Engineer: The surface to cover is an N-terminal helix and a neighbouring patch of strands and loops on Dscam2, the Down syndrome cell adhesion molecule-like protein from Centruroides. The binder is a two-helix miniprotein of 88 residues.

Target: MYVFGTFIYLLLNVSWLFFQIVNSEVVSPEIKPFYFSTSIQEGKRQQITCSIEAGDPPLHFIWKKDGSDVSRETLIKYDDLYSILIIPSVQSKDIGNYTCIVKNAAGSDSYTASLIMKVLKYTNVVLQCFISRKPLQFASG

Starting binder, the initial baseline: SAGMTPGEVDEYNARRAEKRHQRRLARLARLRGLLAFNLDNMALADELHEAARGSSGGFIRAIEALMAAMRAQKRTLQRMIAEVEARL

Backbone model:
Amino acid sequence: MYVFGTFIYLLLNVSWLFFQIVNSEVVSPEIKPFYFSTSIQEGKRQQITCSIEAGDPPLHFIWKKDGSDVSRETLIKYDDLYSILIIPSVQSKDIGNYTCIVKNAAGSDSYTASLIMKVLKYTNVVLQCFISRKPLQFASG
Amino acid sequence: SAGMTPGEVDEYNARRAEKRHQRRLARLARLRGLLAFNLDNMALADELHEAARGSSGGFIRAIEALMAAMRAQKRTLQRMIAEVEARL
Repeated sequence: MYVFGTFIYLLLNVSWLFFQIVNSEVVSPEIKPFYFSTSIQEGKRQQITCSIEAGDPPLHFIWKKDGSDVSRETLIKYDDLYSILIIPSVQSKDIGNYTCIVKNAAGSDSYTASLIMKVLKYTNVVLQCFISRKPLQFASG
Repeated sequence: SAGMTPGEVDEYNARRAEKRHQRRLARLARLRGLLAFNLDNMALADELHEAARGSSGGFIRAIEALMAAMRAQKRTLQRMIAEVEARL
């Protein structure tokens, strides 16, 4: 055994392994699932929070709507471990898929929530039955 | 995400969740490989320490410092492996 050569070999291996351990200590982001309310109505405020279950700061948060930038009326707040997307007054144009993308030095994650809005159009069916002098029938929507 | 149906959104999110799980498995495999490398080096360091019998005290101390670094690396790798295993 060449003792000096073996020592240098092991010194290089320990140094390389130190570098591998340091590069492995940063945990890549993992987004906690989030969703919009199921009872969204036009004109109402809506918000969602993109937070992580794992991942080391510094974290970079990006929001997209249907693959593009969110509208200018959308408000976004950022923190070290989360981001909040706020739609102050939901309009039909805001319907769509909202994606949170989170990045750090070790990787990225993304999650998408759908904004779906109910349309209320069944307000006058009972009145029509009354005006025609017919018995009230099931006409709910 | 553009133009996706609710079912397509669910499938997209499920694929992302599977990718996260695969990343955890890949990280675990890498850490276990690094630990195996560390253990092989520790065995060779034991052989070096014995073979250097009669060398200068300074060189013996350098070998012993390297062995101590390997033990510290072992402890760190074992902790990191346990942390990944706890999330599986």

Analyst: All structures and outcomes here are computed, not measured, with each replacement's effect inferred from a modelled interface. Replacements are always in the binder, and the residues they touch are the target's.

Engineer: Take Y12→L, R24→E, E47→R and A51→E. Y12 hydrogen-bonds to target S110 and rests on T112, R24 pairs with E30, and E47 and A51 lie by M1. Does this mutant disrupt association?

Analyst: No, predicted association is about unchanged. L12 and E24 lose their contacts, but binder R20 forms a salt bridge with target E30, perhaps compensating.

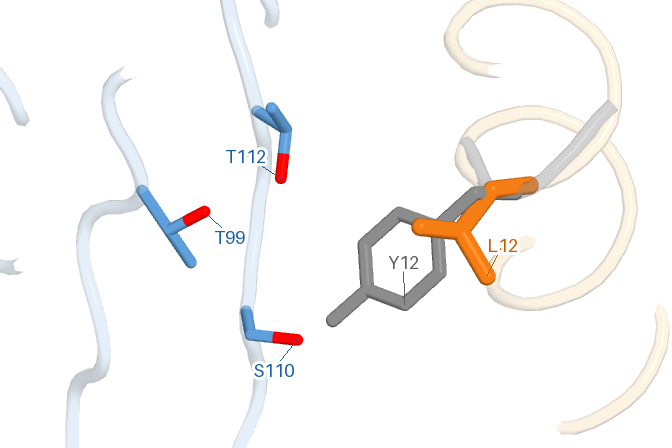
Y12→L near target T99, S110 and T112, with the old side chain gray, the new one orange and the target's residues blue. The close-ups each come from a single predicted structure, whose polar contacts are dashed; the discussion ignores those that don't recur across predictions.

Engineer: I only have budget for improvements. Does R24→Q, L48→W, F59→L and Q73→R qualify? Besides R24's salt bridge, L48 and F59 cover the start of the target helix around V3 and F7, and Q73 meets V14, L17 and I21.

Analyst: It doesn't; predicted binding goes down. W48 reaches target L10 but leaves M1, and L59 only grazes V3. Losing the phenylalanine's nonpolar cover may be costly, though any replacement could contribute.

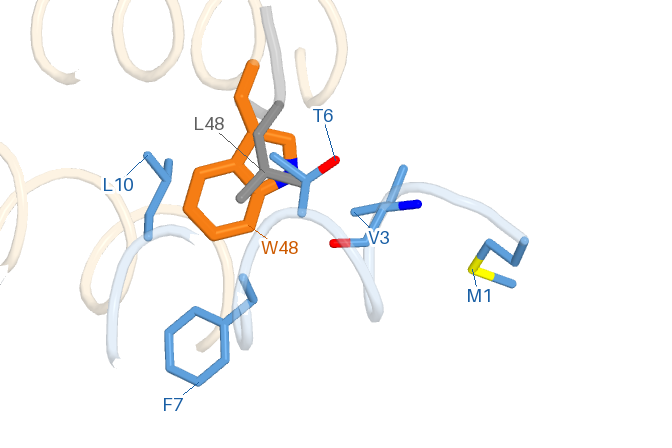
L48→W among target M1, V3, T6, F7 and L10.

Engineer: With A2→F, M4→V, R16→K and L66→I, does the binder attach better? A2 touches target D66, M4's backbone bonds to N97, R16 engages D109 and S110, and L66 sits against F7, L10, L11 and V14.

Analyst: No, it is modelled to attach about as before. K16 loses the salt bridge, I66 keeps only target F7 and L10, and F2 and V4 largely let go. Those lost contacts seem dispensable.

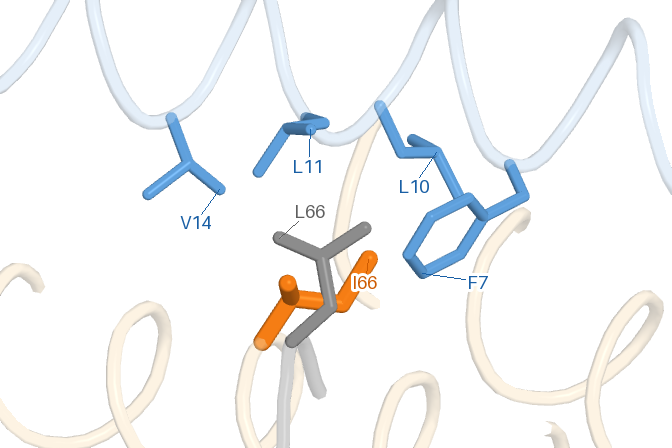
L66→I beside target F7, L10, L11 and V14.

Engineer: Assess whether Y12→W, A62→E, L66→F and M70→L damage binding. Y12 lies on the target strand, A62 touches F7, and L66 and M70 share L10 and V14.

Analyst: They don't; predicted binding is stable. W12 spreads over target S110 to T112, E62 still meets F7, and F66 and L70 divide L10 and V14 between them. The helix probably stays adequately covered.

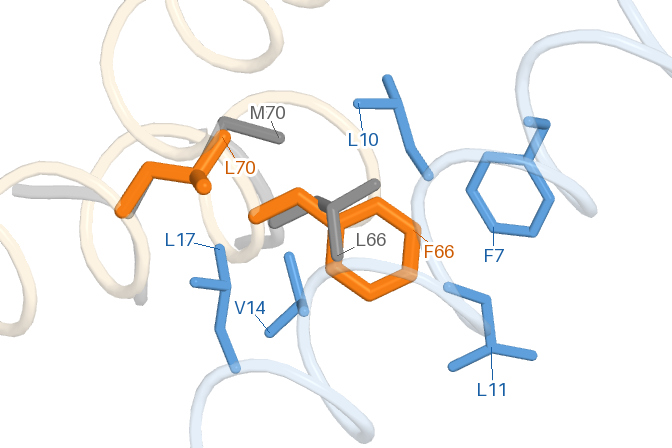
L66→F and M70→L along target F7, L10, L11, V14 and L17.

Engineer: Would R30→H with A51→E help or hurt? R30 has no lasting partner, and A51 touches target M1.

Analyst: Neither, really, in the prediction. H30 adds a hydrogen bond to target S24 and E51 stays on M1. The helix tip may be exposed enough to accept a charge.

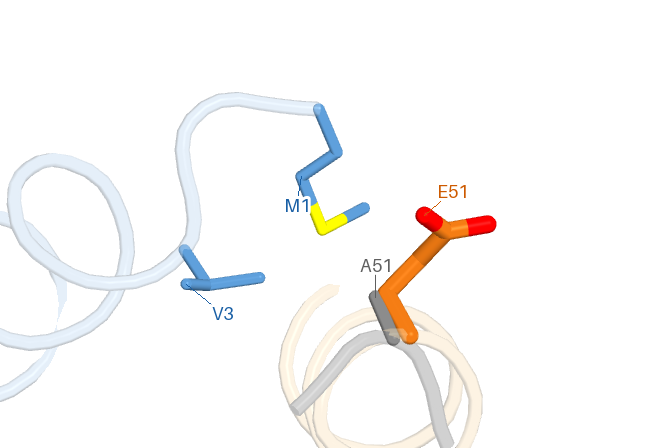
A51→E beside target M1 and V3.

Engineer: Any benefit from L34→A, L44→E, E47→F and L48→Y? L34 covers target W16, L17 and Q20, L44 covers T6, Y9 and L10, E47 skims M1, and L48 spans M1 to F7.

Analyst: None; it is a predicted liability, and the binder shifts. A34 scarcely reaches target L17, E44 keeps only L10, F47 finds no partner and Y48 leaves M1. Shrinking one leucine and charging another probably suits this greasy surface poorly.

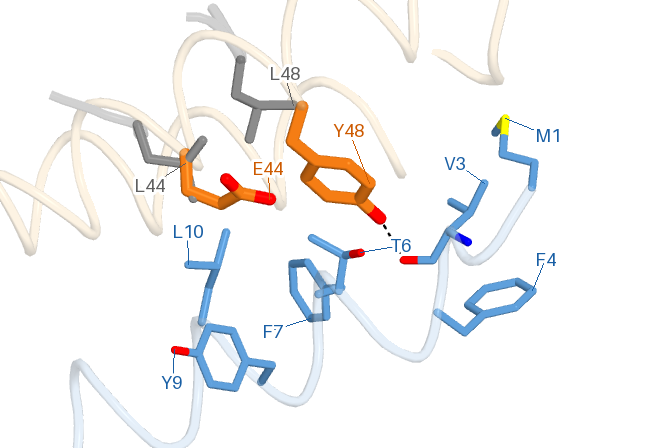
L48→Y and L44→E by target M1, V3, F4, T6, F7, Y9 and L10.

Engineer: R27 bonds to the backbone of target S24, and E47 hardly touches M1. Do R27→K and E47→R disrupt association?

Analyst: No, predicted association is unaffected. K27 makes the same bond and R47 stays marginal. Either lysine or arginine can donate to a backbone carbonyl, which likely explains it.

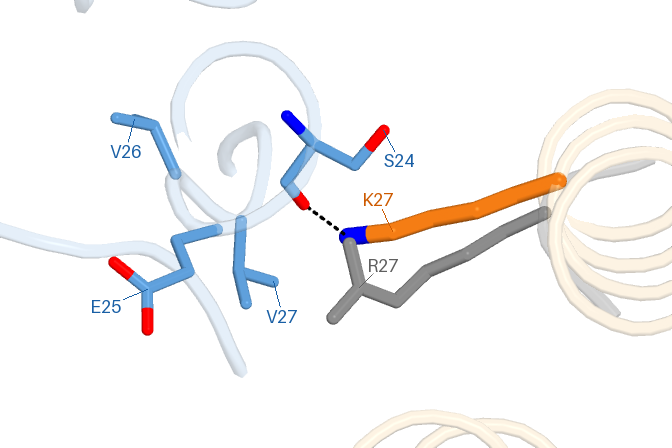
R27→K beside target S24, E25, V26 and V27.

Engineer: Does S1→A, Y12→F, R20→H and Q73→K earn a place in my budget? S1 bonds to target G67, N97 and T99, Y12 to S110 and Q73 to V14's backbone, while R20 pairs with D109.

Analyst: It doesn't; predicted binding is flat. A1 detaches, F12 barely reaches target S110, H20 hydrogen-bonds to D109, and K73 lies across L17, F18 and I21. The lost polar bonds may be worth little, since water can replace them.

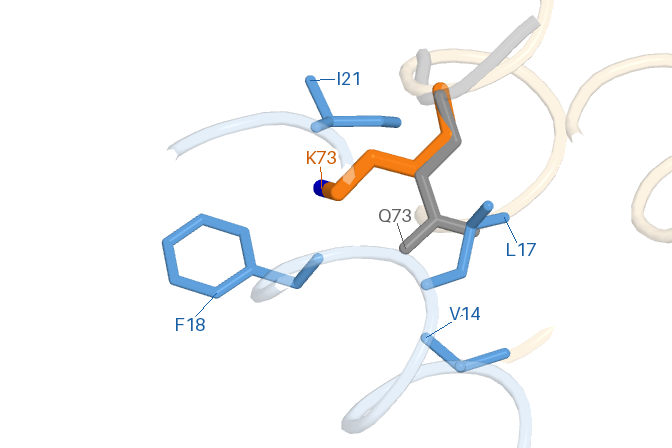
Q73→K against target V14, L17, F18 and I21.

Engineer: Besides R20's pairing with target D109, R23 bonds to S28 and the backbones of P29 and S108. Is attachment better after R20→M and R23→F?

Analyst: No, it is predicted to stay about the same. M20 merely rests on target D109 and F23 brushes S108. Binder R16 gains backbone bonds to target I31 and S110, possibly offsetting the loss.

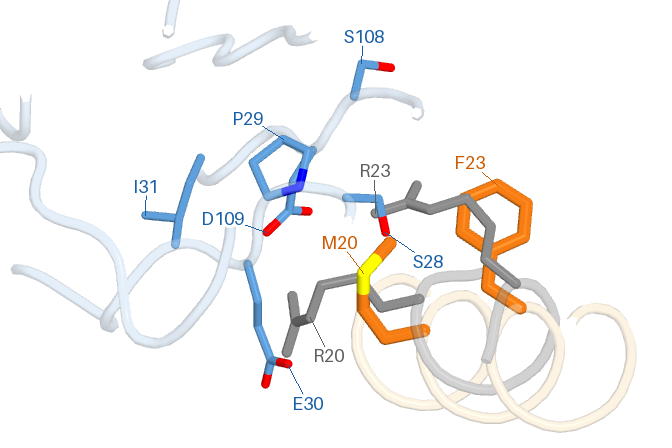
R20→M and R23→F near target S28, P29, E30, I31, S108 and D109.

Engineer: Assess S1→G with L66→H for damage. S1 has its hydrogen bonds around target N97, and L66 its nonpolar patch around F7.

Analyst: Predicted binding holds steady. G1 keeps the backbone bond to target N97, and H66 retains F7 and L11. Position 66 appears tolerant, even of a polar ring.

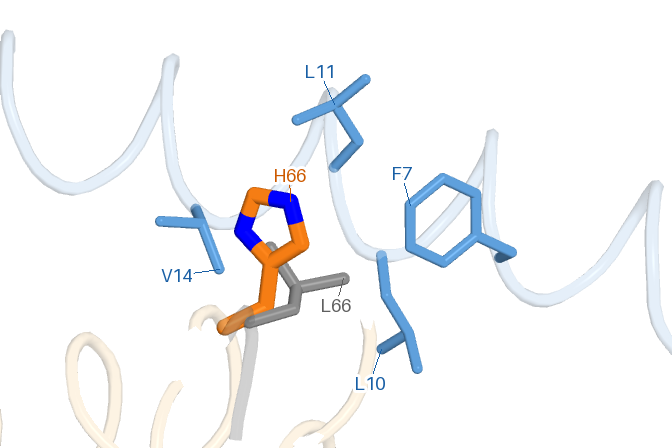
L66→H beside target F7, L10, L11 and V14.

Engineer: Would R23→H, N38→F, F59→L and I63→L help or hurt? R23 bonds around target S28, N38 touches L17, F59 covers V3, F4 and F7, and I63 meets F7.

Analyst: Hurt, by prediction. H23, F38 and L63 each keep a partner, but L59 holds only target F7. The binder shifts, and its N-terminus loses target D66 and N97. F59→L has now appeared in two weaker mutants, making it a suspect, though it is never isolated.

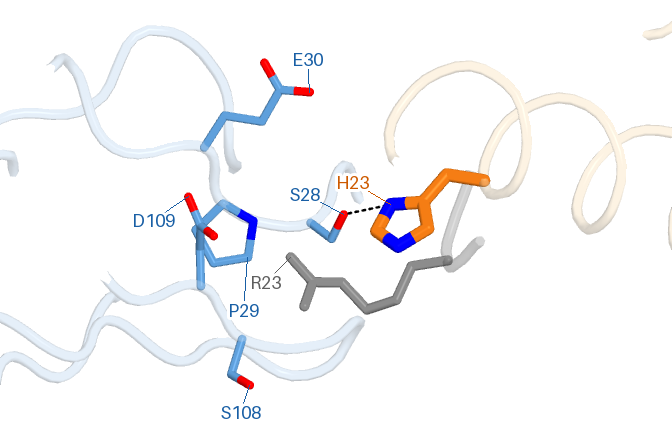
R23→H near target S28, P29, E30, S108 and D109.

Engineer: Any benefit from A45→V and R87→L? A45 is just within reach of target L10, and R87 pairs with E30.

Analyst: No predicted benefit, no harm. V45 settles against target L10, while L87 loses its salt bridge and binder R20 leaves target D109. Added packing may balance the lost charge pairs, or neither may matter much.

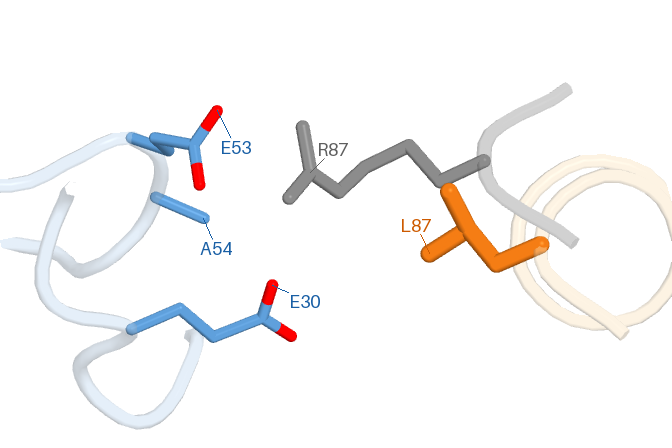
R87→L near target E30, E53 and A54.

Engineer: A2 touches target D66, and Q73 bonds to V14's backbone while lying on L17 and I21. Do A2→E and Q73→E disrupt association?

Analyst: No, modelled association is much the same. E2 stays by target D66, and E73 keeps L17 and I21 while bonding to F18's backbone. Position 73 may need a long side chain more than a particular charge.

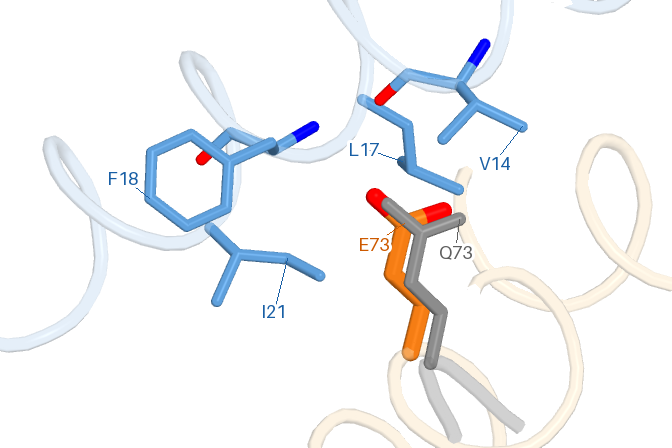
Q73→E against target V14, L17, F18 and I21.

Engineer: R24 pairs with target E30, and N38 touches L17. Does R24→K with N38→L qualify as an improvement?

Analyst: It doesn't; predicted binding is level. K24 keeps the salt bridge and L38 stays on target L17, so both probably just do the old jobs.

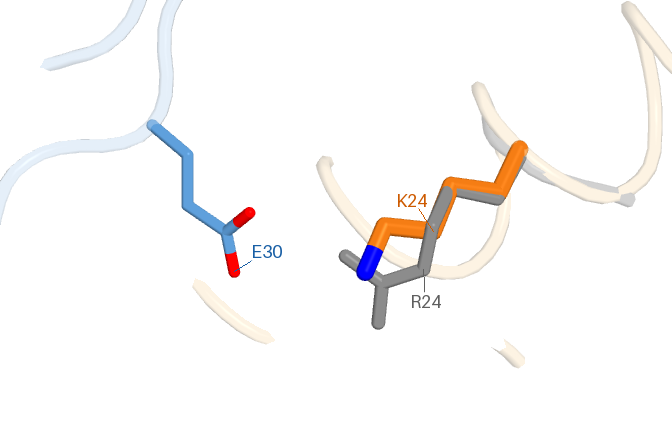
R24→K beside target E30.

Engineer: Does the binder attach better with Y12→E, R16→I, R30→H and E83→R? Y12 and R16 bond to target S110, R16 also pairs with D109, and R30 and E83 have no stable partners.

Analyst: Yes, it is predicted to attach far better, and this mutant becomes the baseline. E12 and R83 hold no steady contact, and I16 only skims target D109 and S110. H30 bonds to target S24, as it did earlier without benefit, and binder V9 gains target N97. These contacts don't explain the gain, and no single replacement can take credit.

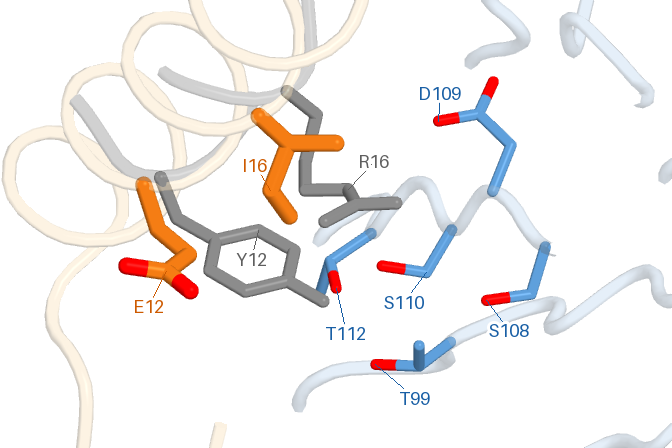
R16→I and Y12→E over target T99, S108, D109, S110 and T112.

Engineer: Assess whether S1→H, N13→M, R27→W and A51→I damage that baseline. S1 bonds to target N97, binder N13 rests on Y111 and bonds to T112's backbone, R27 bonds to S24, and A51 touches M1.

Analyst: They do; predicted binding suffers badly. H1 moves to target Y35 and M13 to P33, W27 touches S24 without bonding, and I51 stays on M1. Methionine cannot reproduce asparagine's side-chain hydrogen bond, which may have held the binder on the strand.

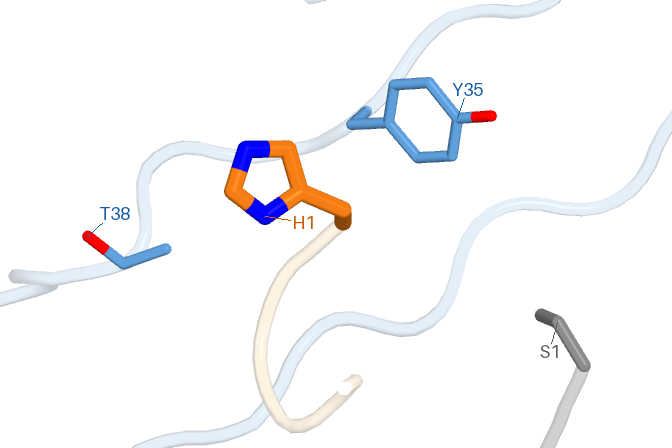
S1→H near target Y35 and T38, with the old binder laid onto the new pose.

Engineer: Would V9→Y, N13→I, R20→I and R87→Y help or hurt? V9 touches target N97 and T112, binder N13 holds Y111 and T112, and R20 and R87 pair with D109 and E30 respectively.

Analyst: The prediction is that they hurt a great deal. The binder shifts, putting Y9 on target T49, I13 on Y82, I20 on I52 and L81, and Y87 on P57 and P58. Removing polar anchors plausibly lets it wander. Binder N13 is again replaced, though again in company.

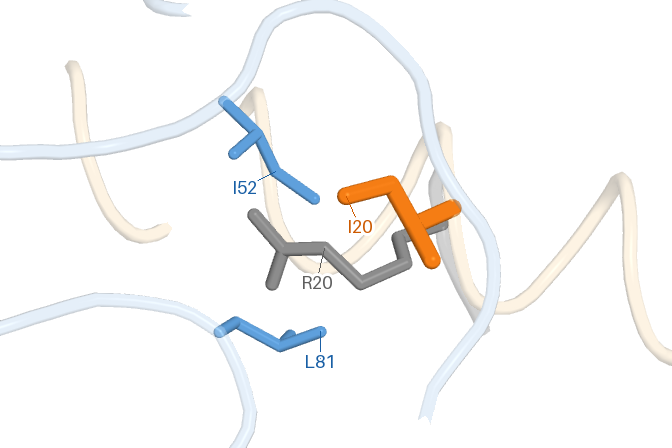
R20→I near target I52 and L81, with the old binder laid onto the new pose.

Engineer: Any benefit from R24→N and R27→K? R24 pairs with target E30, and R27 bonds to S24's backbone.

Analyst: Yes, a predicted benefit, and this becomes the baseline. K27 bonds to the backbones of target S24 and V26. N24 nearly leaves E30, while binder R20 pairs with both E30 and D109. A better-held loop may explain it, but R27→K gave no gain in an earlier mutant, so its partner or the new background may matter.

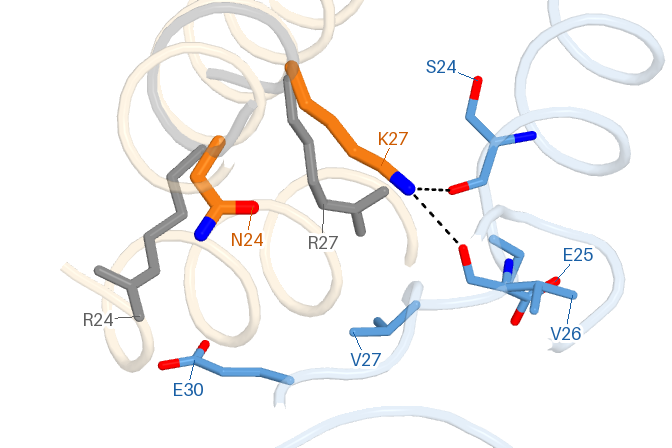
R27→K and R24→N by target S24, E25, V26, V27 and E30.

Engineer: Which design is best overall?

Analyst: That one, predicted to bind far better than the start. It carries Y12→E, R16→I, R24→N, R27→K, R30→H and E83→R, and in its confidently modelled interface R83 now pairs with target D56.

Final binder: SAGMTPGEVDEENARIAEKRHQRNLAKLAHLRGLLAFNLDNMALADELHEAARGSSGGFIRAIEALMAAMRAQKRTLQRMIARVEARL

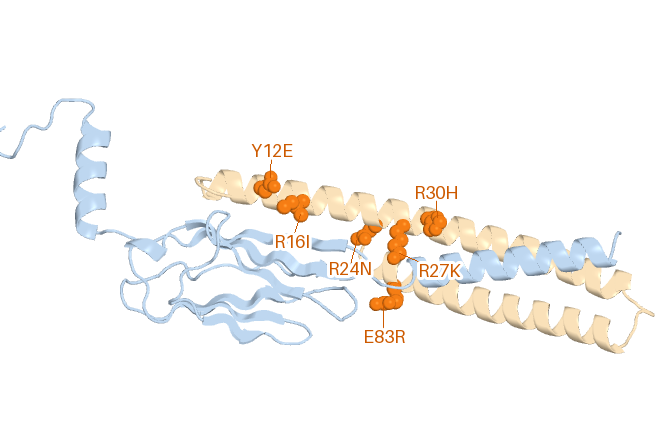
The whole final complex, with the target pale blue, the binder pale orange and side chains that differ from the start as orange spheres.

Engineer: What does this target want from a binder?

Analyst: The predictions favor nonpolar cover along the target helix from V3 to I21, supplied by binder L34, F37, L44, L48, F59, I63, L66, M70 and L77. On the strands and loops they favor well-placed polar groups: asparagine at binder 13 for the backbone of target T112, lysine at 27 for the backbones of S24 and V26, and arginines at 20, 83 and 87 for the acidic D109, D56 and E30.

Binder positions 51, 66 and 73 accept varied side chains, and 12, 16 and 24 need not keep their original bonds. The predictions argue against a nonpolar residue at 13, leucine at 59, a large aromatic at 48, and shrinking L34 or charging L44, although each warning comes from mutants with several replacements.